The surface this nanobody covers is a largely helical face of a PIN domain nuclease from unclassified Syntrophobacterales, where nonpolar side chains lie among charged ones and loops border the helices.

The target sequence is: MIAVDTNILVRYAVKDDRRQTLLATNFLASHQCYVLKTVLLELIWVLSSPLGYQLGRAMVVGRVRHILGLPTVAMEEALQAAQALDWYLGLVQSCRLNQILTNDSGY

The starting nanobody is: QVQLVESGGGLAQAGGSLRLSCAASGRTSGILAMAWFRQPPGKEREFVAAGLSASGITYYADSVKGRFTISRDNAKNTVYLQMNSLKPEDTAVYYCAAEGYESIPDGFEFDYWGQGTQVTVSS

Predicted structure:
Amino acid sequence: MIAVDTNILVRYAVKDDRRQTLLATNFLASHQCYVLKTVLLELIWVLSSPLGYQLGRAMVVGRVRHILGLPTVAMEEALQAAQALDWYLGLVQSCRLNQILTNDSGY
Amino acid sequence: QVQLVESGGGLAQAGGSLRLSCAASGRTSGILAMAWFRQPPGKEREFVAAGLSASGITYYADSVKGRFTISRDNAKNTVYLQMNSLKPEDTAVYYCAAEGYESIPDGFEFDYWGQGTQVTVSS
């Protein structure tokens, strides 16, 4: 099982370059991939940020859910990640994305 | 609760180089991204470069791409901006900024800012 890099997930999610999309797709198809919480947060940032792709929340959540639903992909603390995506989309009022994903990360 | 301190600004000739540093202190384990912005005289603050903490993915404004390089020393919690082939239009106050994980819903607001360092490029 391989901890997947944010770059691979971005290439797969955005599909703005045919060659890079093919490489990312083949990587995700041929390896057992593990998505860390920090990588999920970076992916959301890249997809949503004005400095990145500026996608709306529904588009971001849809692309992230598609990735996390791939048969080769496992998510760190998958239940908490699903709740974070519900909150990000505006479906859950009492939780915050950073609280769910960073989980008492005070150092 | 992150403090950012810039250094390395000063006077340079056109075509020259400068290296800016930004040291982060405090609760730095929560930093998602660090960035450089600049405010030219009489203009609004503009984006220069950014880097993500975990992946190292970098972003550059078109006006600096190929000339400026952002890098990070995670052990020192320091981000650098190597500025090569300087032009008079690079003259500005340069600001270091950091975005924490708690700001992800908004994705475009940096939570922490330094006080800035002046870069002046003579023609």

All structures and binding effects here are inferred by computation, not observed in experiments. Numbering runs sequentially along each chain and follows no antibody scheme. Each variant is built on and compared with the template, the best design so far, which at first is the starting nanobody.

Once the binder takes A to R at position 54, S to L at 55 and F to W at 108, it is predicted to bind far more loosely. In the template, CDR2 residues A54 and S55 hydrogen-bond to target E42, while F108 in CDR3 rests on target P50. Leucine cannot replace a serine hydroxyl, which may matter, but the variant has no reliable pose and the three mutations cannot be separated.

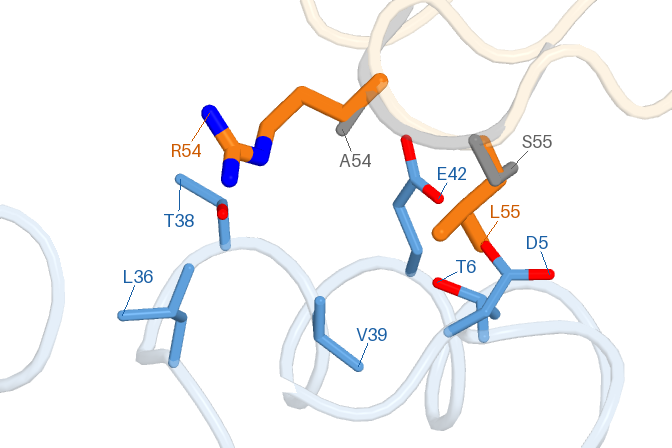
S to L at 55 and A to R at 54, overlaid on the template's pose near target T38, V39 and E42, with old side chains gray, new ones orange and target residues blue. Only one of the repeated predictions is pictured each time, with dashes for its possible hydrogen bonds; the text goes by what most predictions agree on, which may be fewer bonds.

Swapped into the template, S to R at position 55, I to L at 57 and Y to W at 59 severely impair predicted binding. These CDR2 positions ordinarily meet target E42, the T6 and N7 pair, and W45, respectively. Arginine might seem a natural partner for E42, yet this combination yields no trustworthy pose.

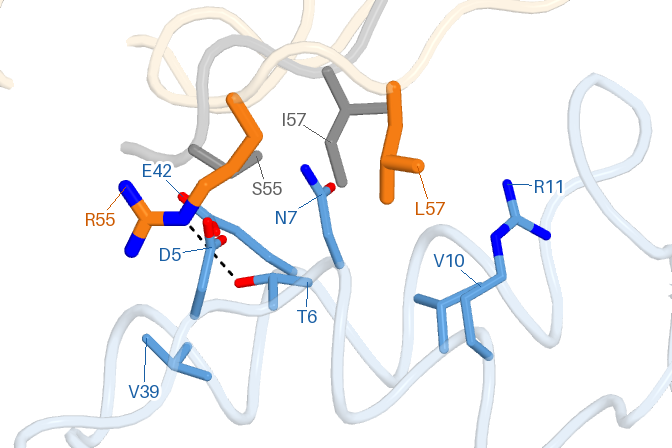
S to R at 55 and I to L at 57, with target T6, N7 and E42.

The variant with L to E at position 52, E to R at 99 and I to L at 104 is predicted to bind less strongly. It puts an acid where binder L52 lies against target E42 and W45, reverses the charge of a hydrogen-bond partner of W45, and reshapes the contact with target L41 and L97. Its placement is too uncertain to show which matters.

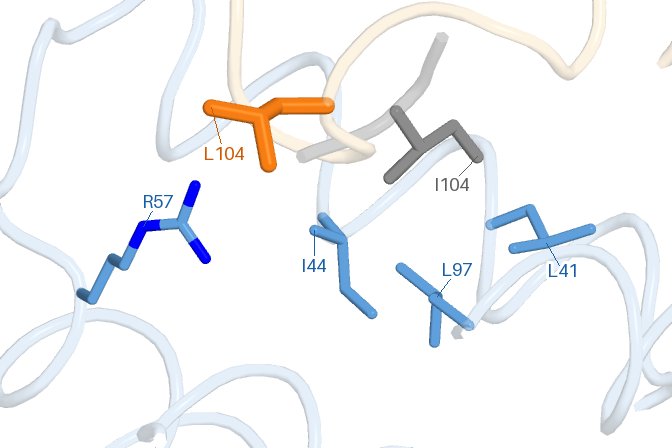
I to L at 104, overlaid on the template's pose near target L41, I44 and L97.

By the calculation, Y to W at position 59, I to L at 104 and F to K at 110 appear to compromise binding badly. Binder F110 normally covers target L51, a nonpolar partner that a charged lysine should suit poorly. The larger ring at 59 could also crowd target W45, but no dependable pose tests either idea.

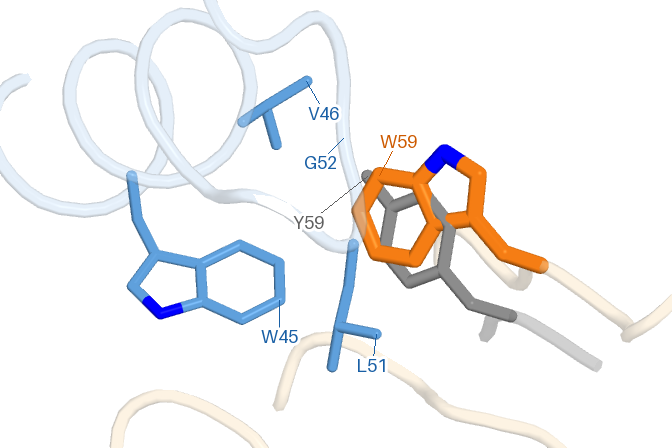
Y to W at 59, with target W45, V46, L51 and G52.

When it comes to E to D at position 102, predicted binding stays about where it was. This CDR3 residue goes from leaning on target N98 to making a backbone hydrogen bond with it, and binder F108 picks up target W45. The new contacts bring no clear benefit, so the template keeps E102.

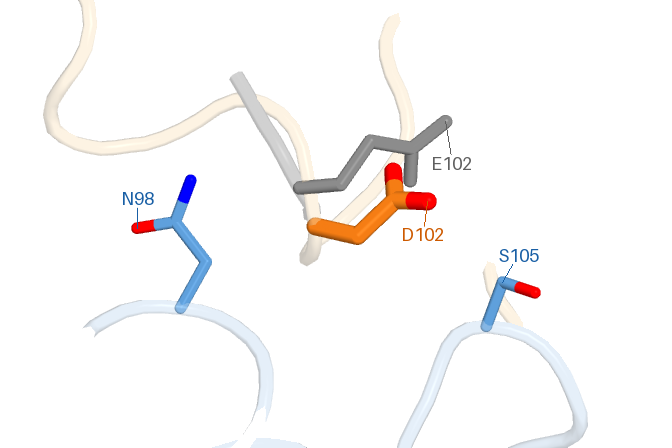
E to D at 102, with target N98 and S105.

L to R at position 32: a far worse binder in the model. L32, in CDR1, sits against target E42 and W45. Arginine could in principle pair with the acid, but no credible pose emerges, suggesting that a long, charged side chain fits poorly here.

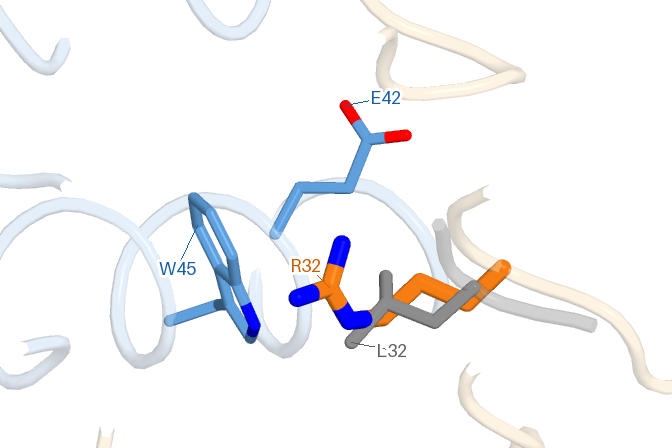
L to R at 32, overlaid on the template's pose near target E42 and W45.

With L to E at position 52 adopted alone, the binder is expected to hold the target much more loosely. The complex again cannot be placed reliably. Glutamate probably both weakens the nonpolar cover on target W45 and repels target E42. Why the earlier triple containing this mutation suffers less is unexplained.

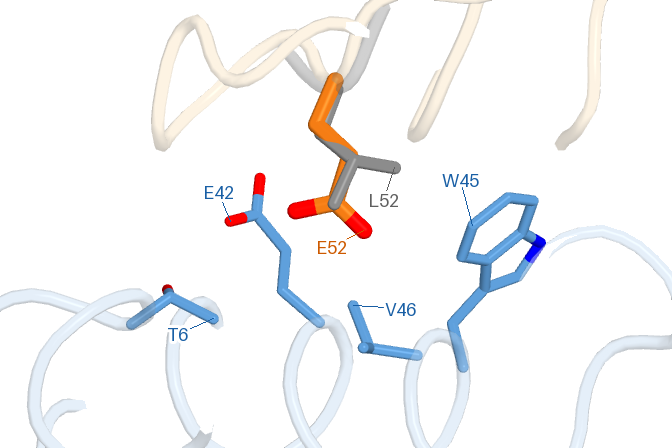
L to E at 52, overlaid on the template's pose near target E42, W45 and V46.

Introduced together, L to W at position 52, E to N at 102 and P to W at 105 sharply impair modelled binding. Binder P105 normally touches target L97 and offers its backbone to target R57. Large rings there and in place of L52 may overfill the interface, though without a settled pose this is conjecture.

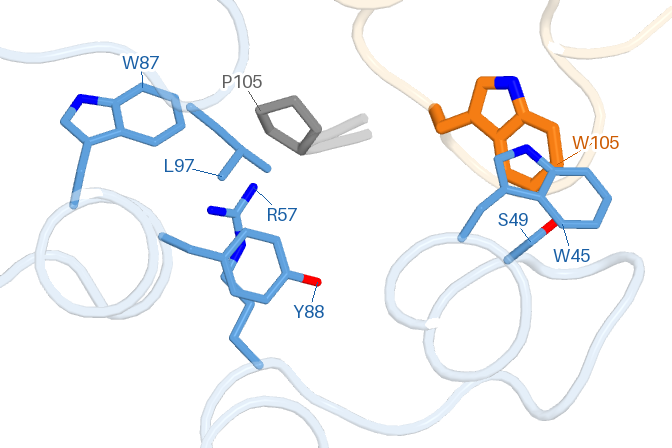
P to W at 105, overlaid on the template's pose near target R57, W87 and L97.

The variant with Y to F at position 59 is expected to bind more strongly. The ring keeps its contact with target W45 and now also reaches target L51. Only a hydroxyl is removed, so this spot seems to prefer a wholly nonpolar ring. F59 enters the template, whose model also shows shifted CDR3 contacts, including binder I104 against target W87.

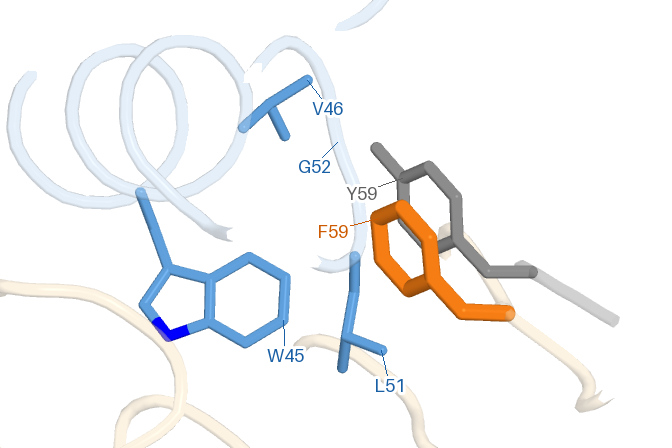
Y to F at 59, with target W45, V46, L51 and G52.

In the prediction, E to M at position 99 appears to compromise binding. Methionine still touches target W45 but gives up the glutamate's hydrogen bond, while target W87 exchanges binder I104 for P105. Tryptophan has a ring NH as well as a greasy face, and satisfying that NH is plausibly worth more than extra packing.

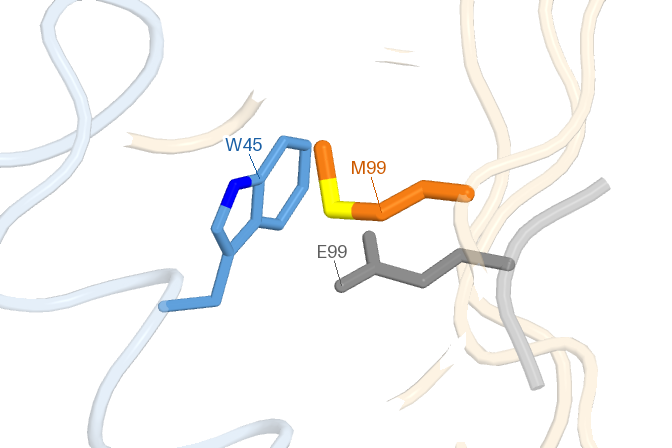
E to M at 99, with target W45.

As for S to N at position 55, F to I at 59 and P to I at 105, computed binding gets worse. The pose shifts, and binder N55 only grazes target E42, where serine made hydrogen bonds. I59 retains target W45 and L51, while I105 leaves target L41 and W45 for W87, L91 and L97 and bonds to R57 through its backbone. Losing the E42 bonds may outweigh those gains, although no mutation is isolated.

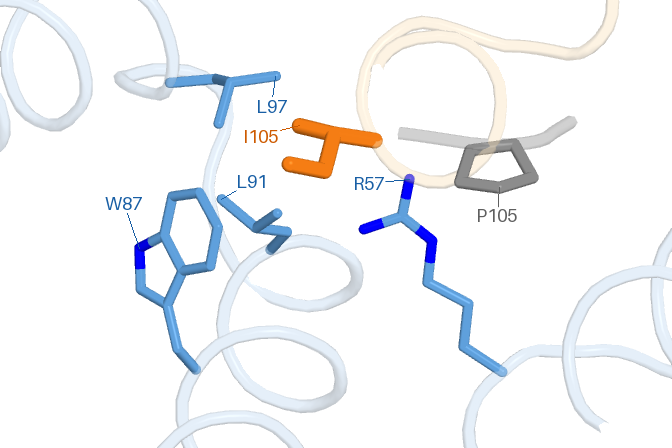
P to I at 105, with the old binder overlaid on the new pose near target R57, W87, L91 and L97.

D to Y at position 106: essentially no change in predicted binding. The CDR3 aspartate's salt bridge to target R57 disappears, and tyrosine merely brushes R57 and R96. Binder P105 gains a backbone bond to R57 and F108 reaches target S49, while I104 leaves target W87. These exchanges may roughly cancel, and the template keeps D106.

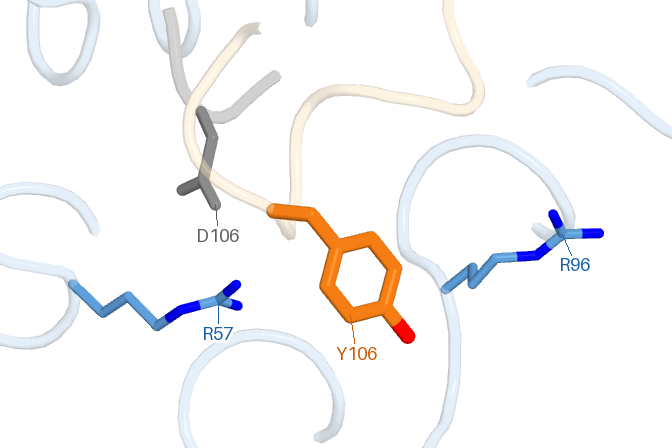
D to Y at 106, with the old binder overlaid on the new pose near target R57 and R96.

Given L to H at position 52, S to I at 55 and F to L at 59, the binder is predicted to attach far more loosely. The mutations make a contact with target W45 more polar, remove the hydroxyl facing target E42 and take away the ring beside target L51. Any of these could contribute, and no convincing pose remains.

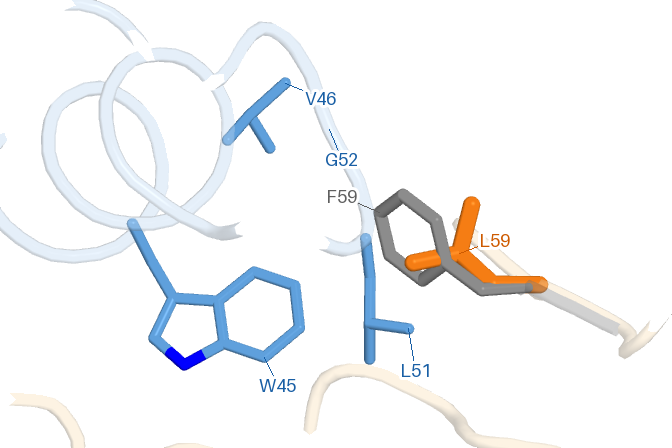
F to L at 59, overlaid on the template's pose near target W45, V46 and L51.

Placed in the template, L to A at position 32 impairs predicted binding. Alanine loses target W45 and scarcely reaches E42. Binder A54 settles against E42, and I104 moves from target W87 to I44 and W45, but this apparently does not make up for the missing leucine.

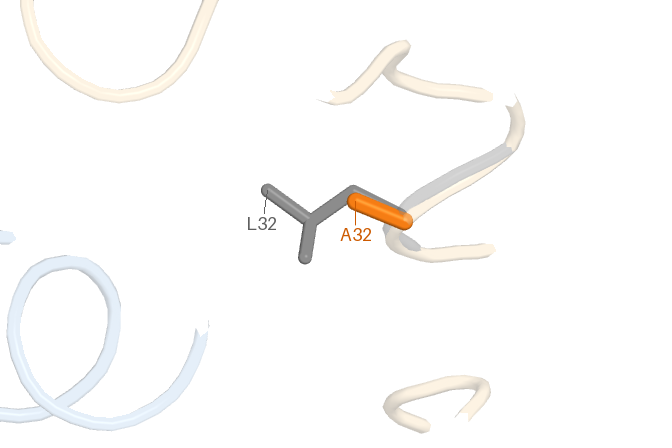
L to A at 32, with the old binder overlaid on the new pose and no target residue close enough to draw.

The variant with L to F at position 32, P to S at 105 and F to L at 108 is predicted to bind less strongly. Binder F32 keeps target W45 but loses E42, S105 only skims the area around W45 that proline covered, and L108 keeps target L51 but loses P50. Thinner packing overall is a reasonable explanation, with no single mutation to blame.

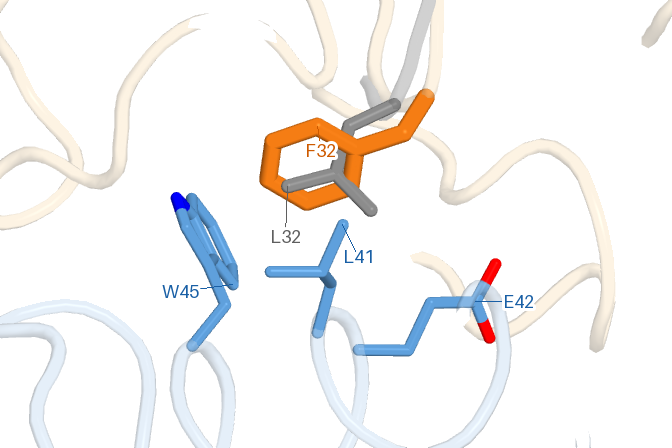
L to F at 32, with target L41, E42 and W45.

According to the model, I to L at position 104, P to G at 105 and D to Y at 106 appear to boost binding. Binder L104 moves from target W87 and Y88 to L41, I44, W45 and L97, and the G105 backbone bonds to target R57. Y106 gives up the salt bridge but lies against target W87 and R96, hydrogen-bonding to the latter. Elsewhere, binder L32 loses target E42 and F59 loses target L51.

Since Y106 alone is predicted to be neutral, its neighbours probably matter, perhaps because glycine lets the loop bend to seat both flanking side chains. All three mutations enter the template.

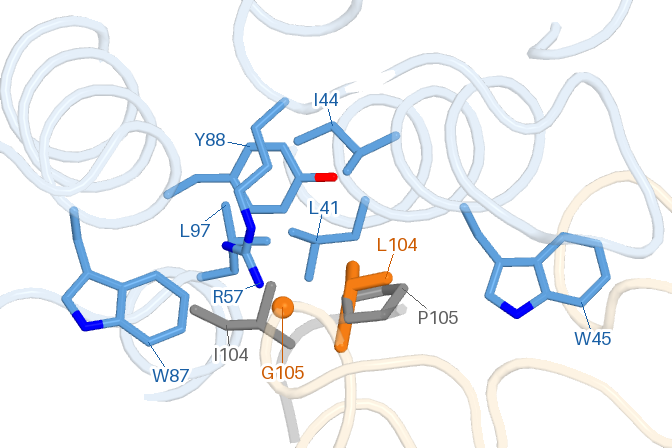
I to L at 104 and P to G at 105, with the old binder overlaid on the new pose near target L41, W45, R57 and L97.

Turning to S to M at position 53, A to L at 54 and L to I at 104, predicted binding gets better. Binder M53 loses serine's backbone bond to target E42 and makes little contact. L54 keeps its own bond to E42 while extending over target T38 and V39. The restored I104 retains leucine's partners and adds target N98, as binder F59 reaches target G52 and E102 bonds to N98. Broader packing may explain the gain, but the credit cannot be divided, and all three are kept.

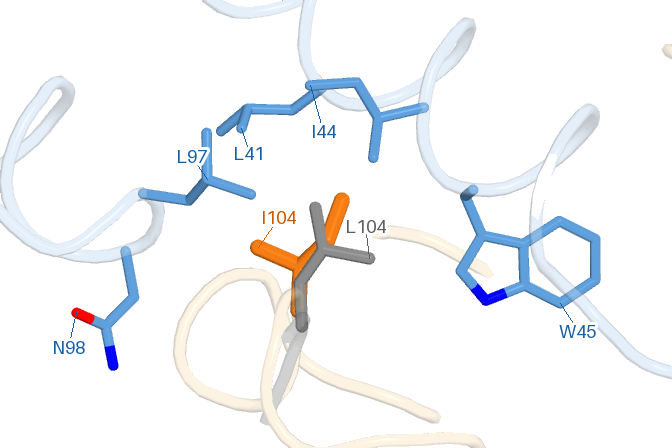
L to I at 104, with target L41, I44, W45, L97 and N98.

This variant is the best overall, predicted to bind far better than the start, with moderate confidence in its modelled interface. It carries M53, L54, F59, G105 and Y106, and its sequence is: QVQLVESGGGLAQAGGSLRLSCAASGRTSGILAMAWFRQPPGKEREFVAAGLMLSGITFYADSVKGRFTISRDNAKNTVYLQMNSLKPEDTAVYYCAAEGYESIGYGFEFDYWGQGTQVTVSS

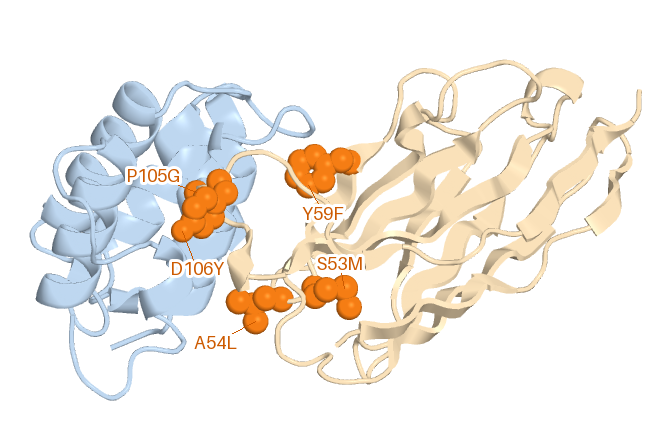
The final complex, with the target pale blue, the binder pale orange and side chains that differ from the start as orange spheres.

The predictions favor a binder built around target W45 and E42. At W45 they favor leucines at binder positions 32 and 52, phenylalanine over tyrosine at 59, and a hydrogen-bonding glutamate at 99. At E42 they favor backbone bonds from 54 and 55 plus the small hydroxyl of S55. Every variant replacing S55 fares worse, though always alongside other mutations.

Around that centre, the best model has L54 covering target T38 and V39, and a branched nonpolar residue at 104 against target L41, I44 and L97. G105 offers its backbone to target R57 and Y106 meets target W87 and R96, choices supported only in combination. Binder F47, F108 and F110 cover the target's S49 to L51 loop, while position 102 accepts either acid.

The predictions most clearly disfavor arginine or alanine at 32, glutamate at 52 and methionine at 99. Combinations that introduce tryptophan also fare badly, as do those placing arginine near target E42, so a nearby opposite charge is not reason enough for a mutation.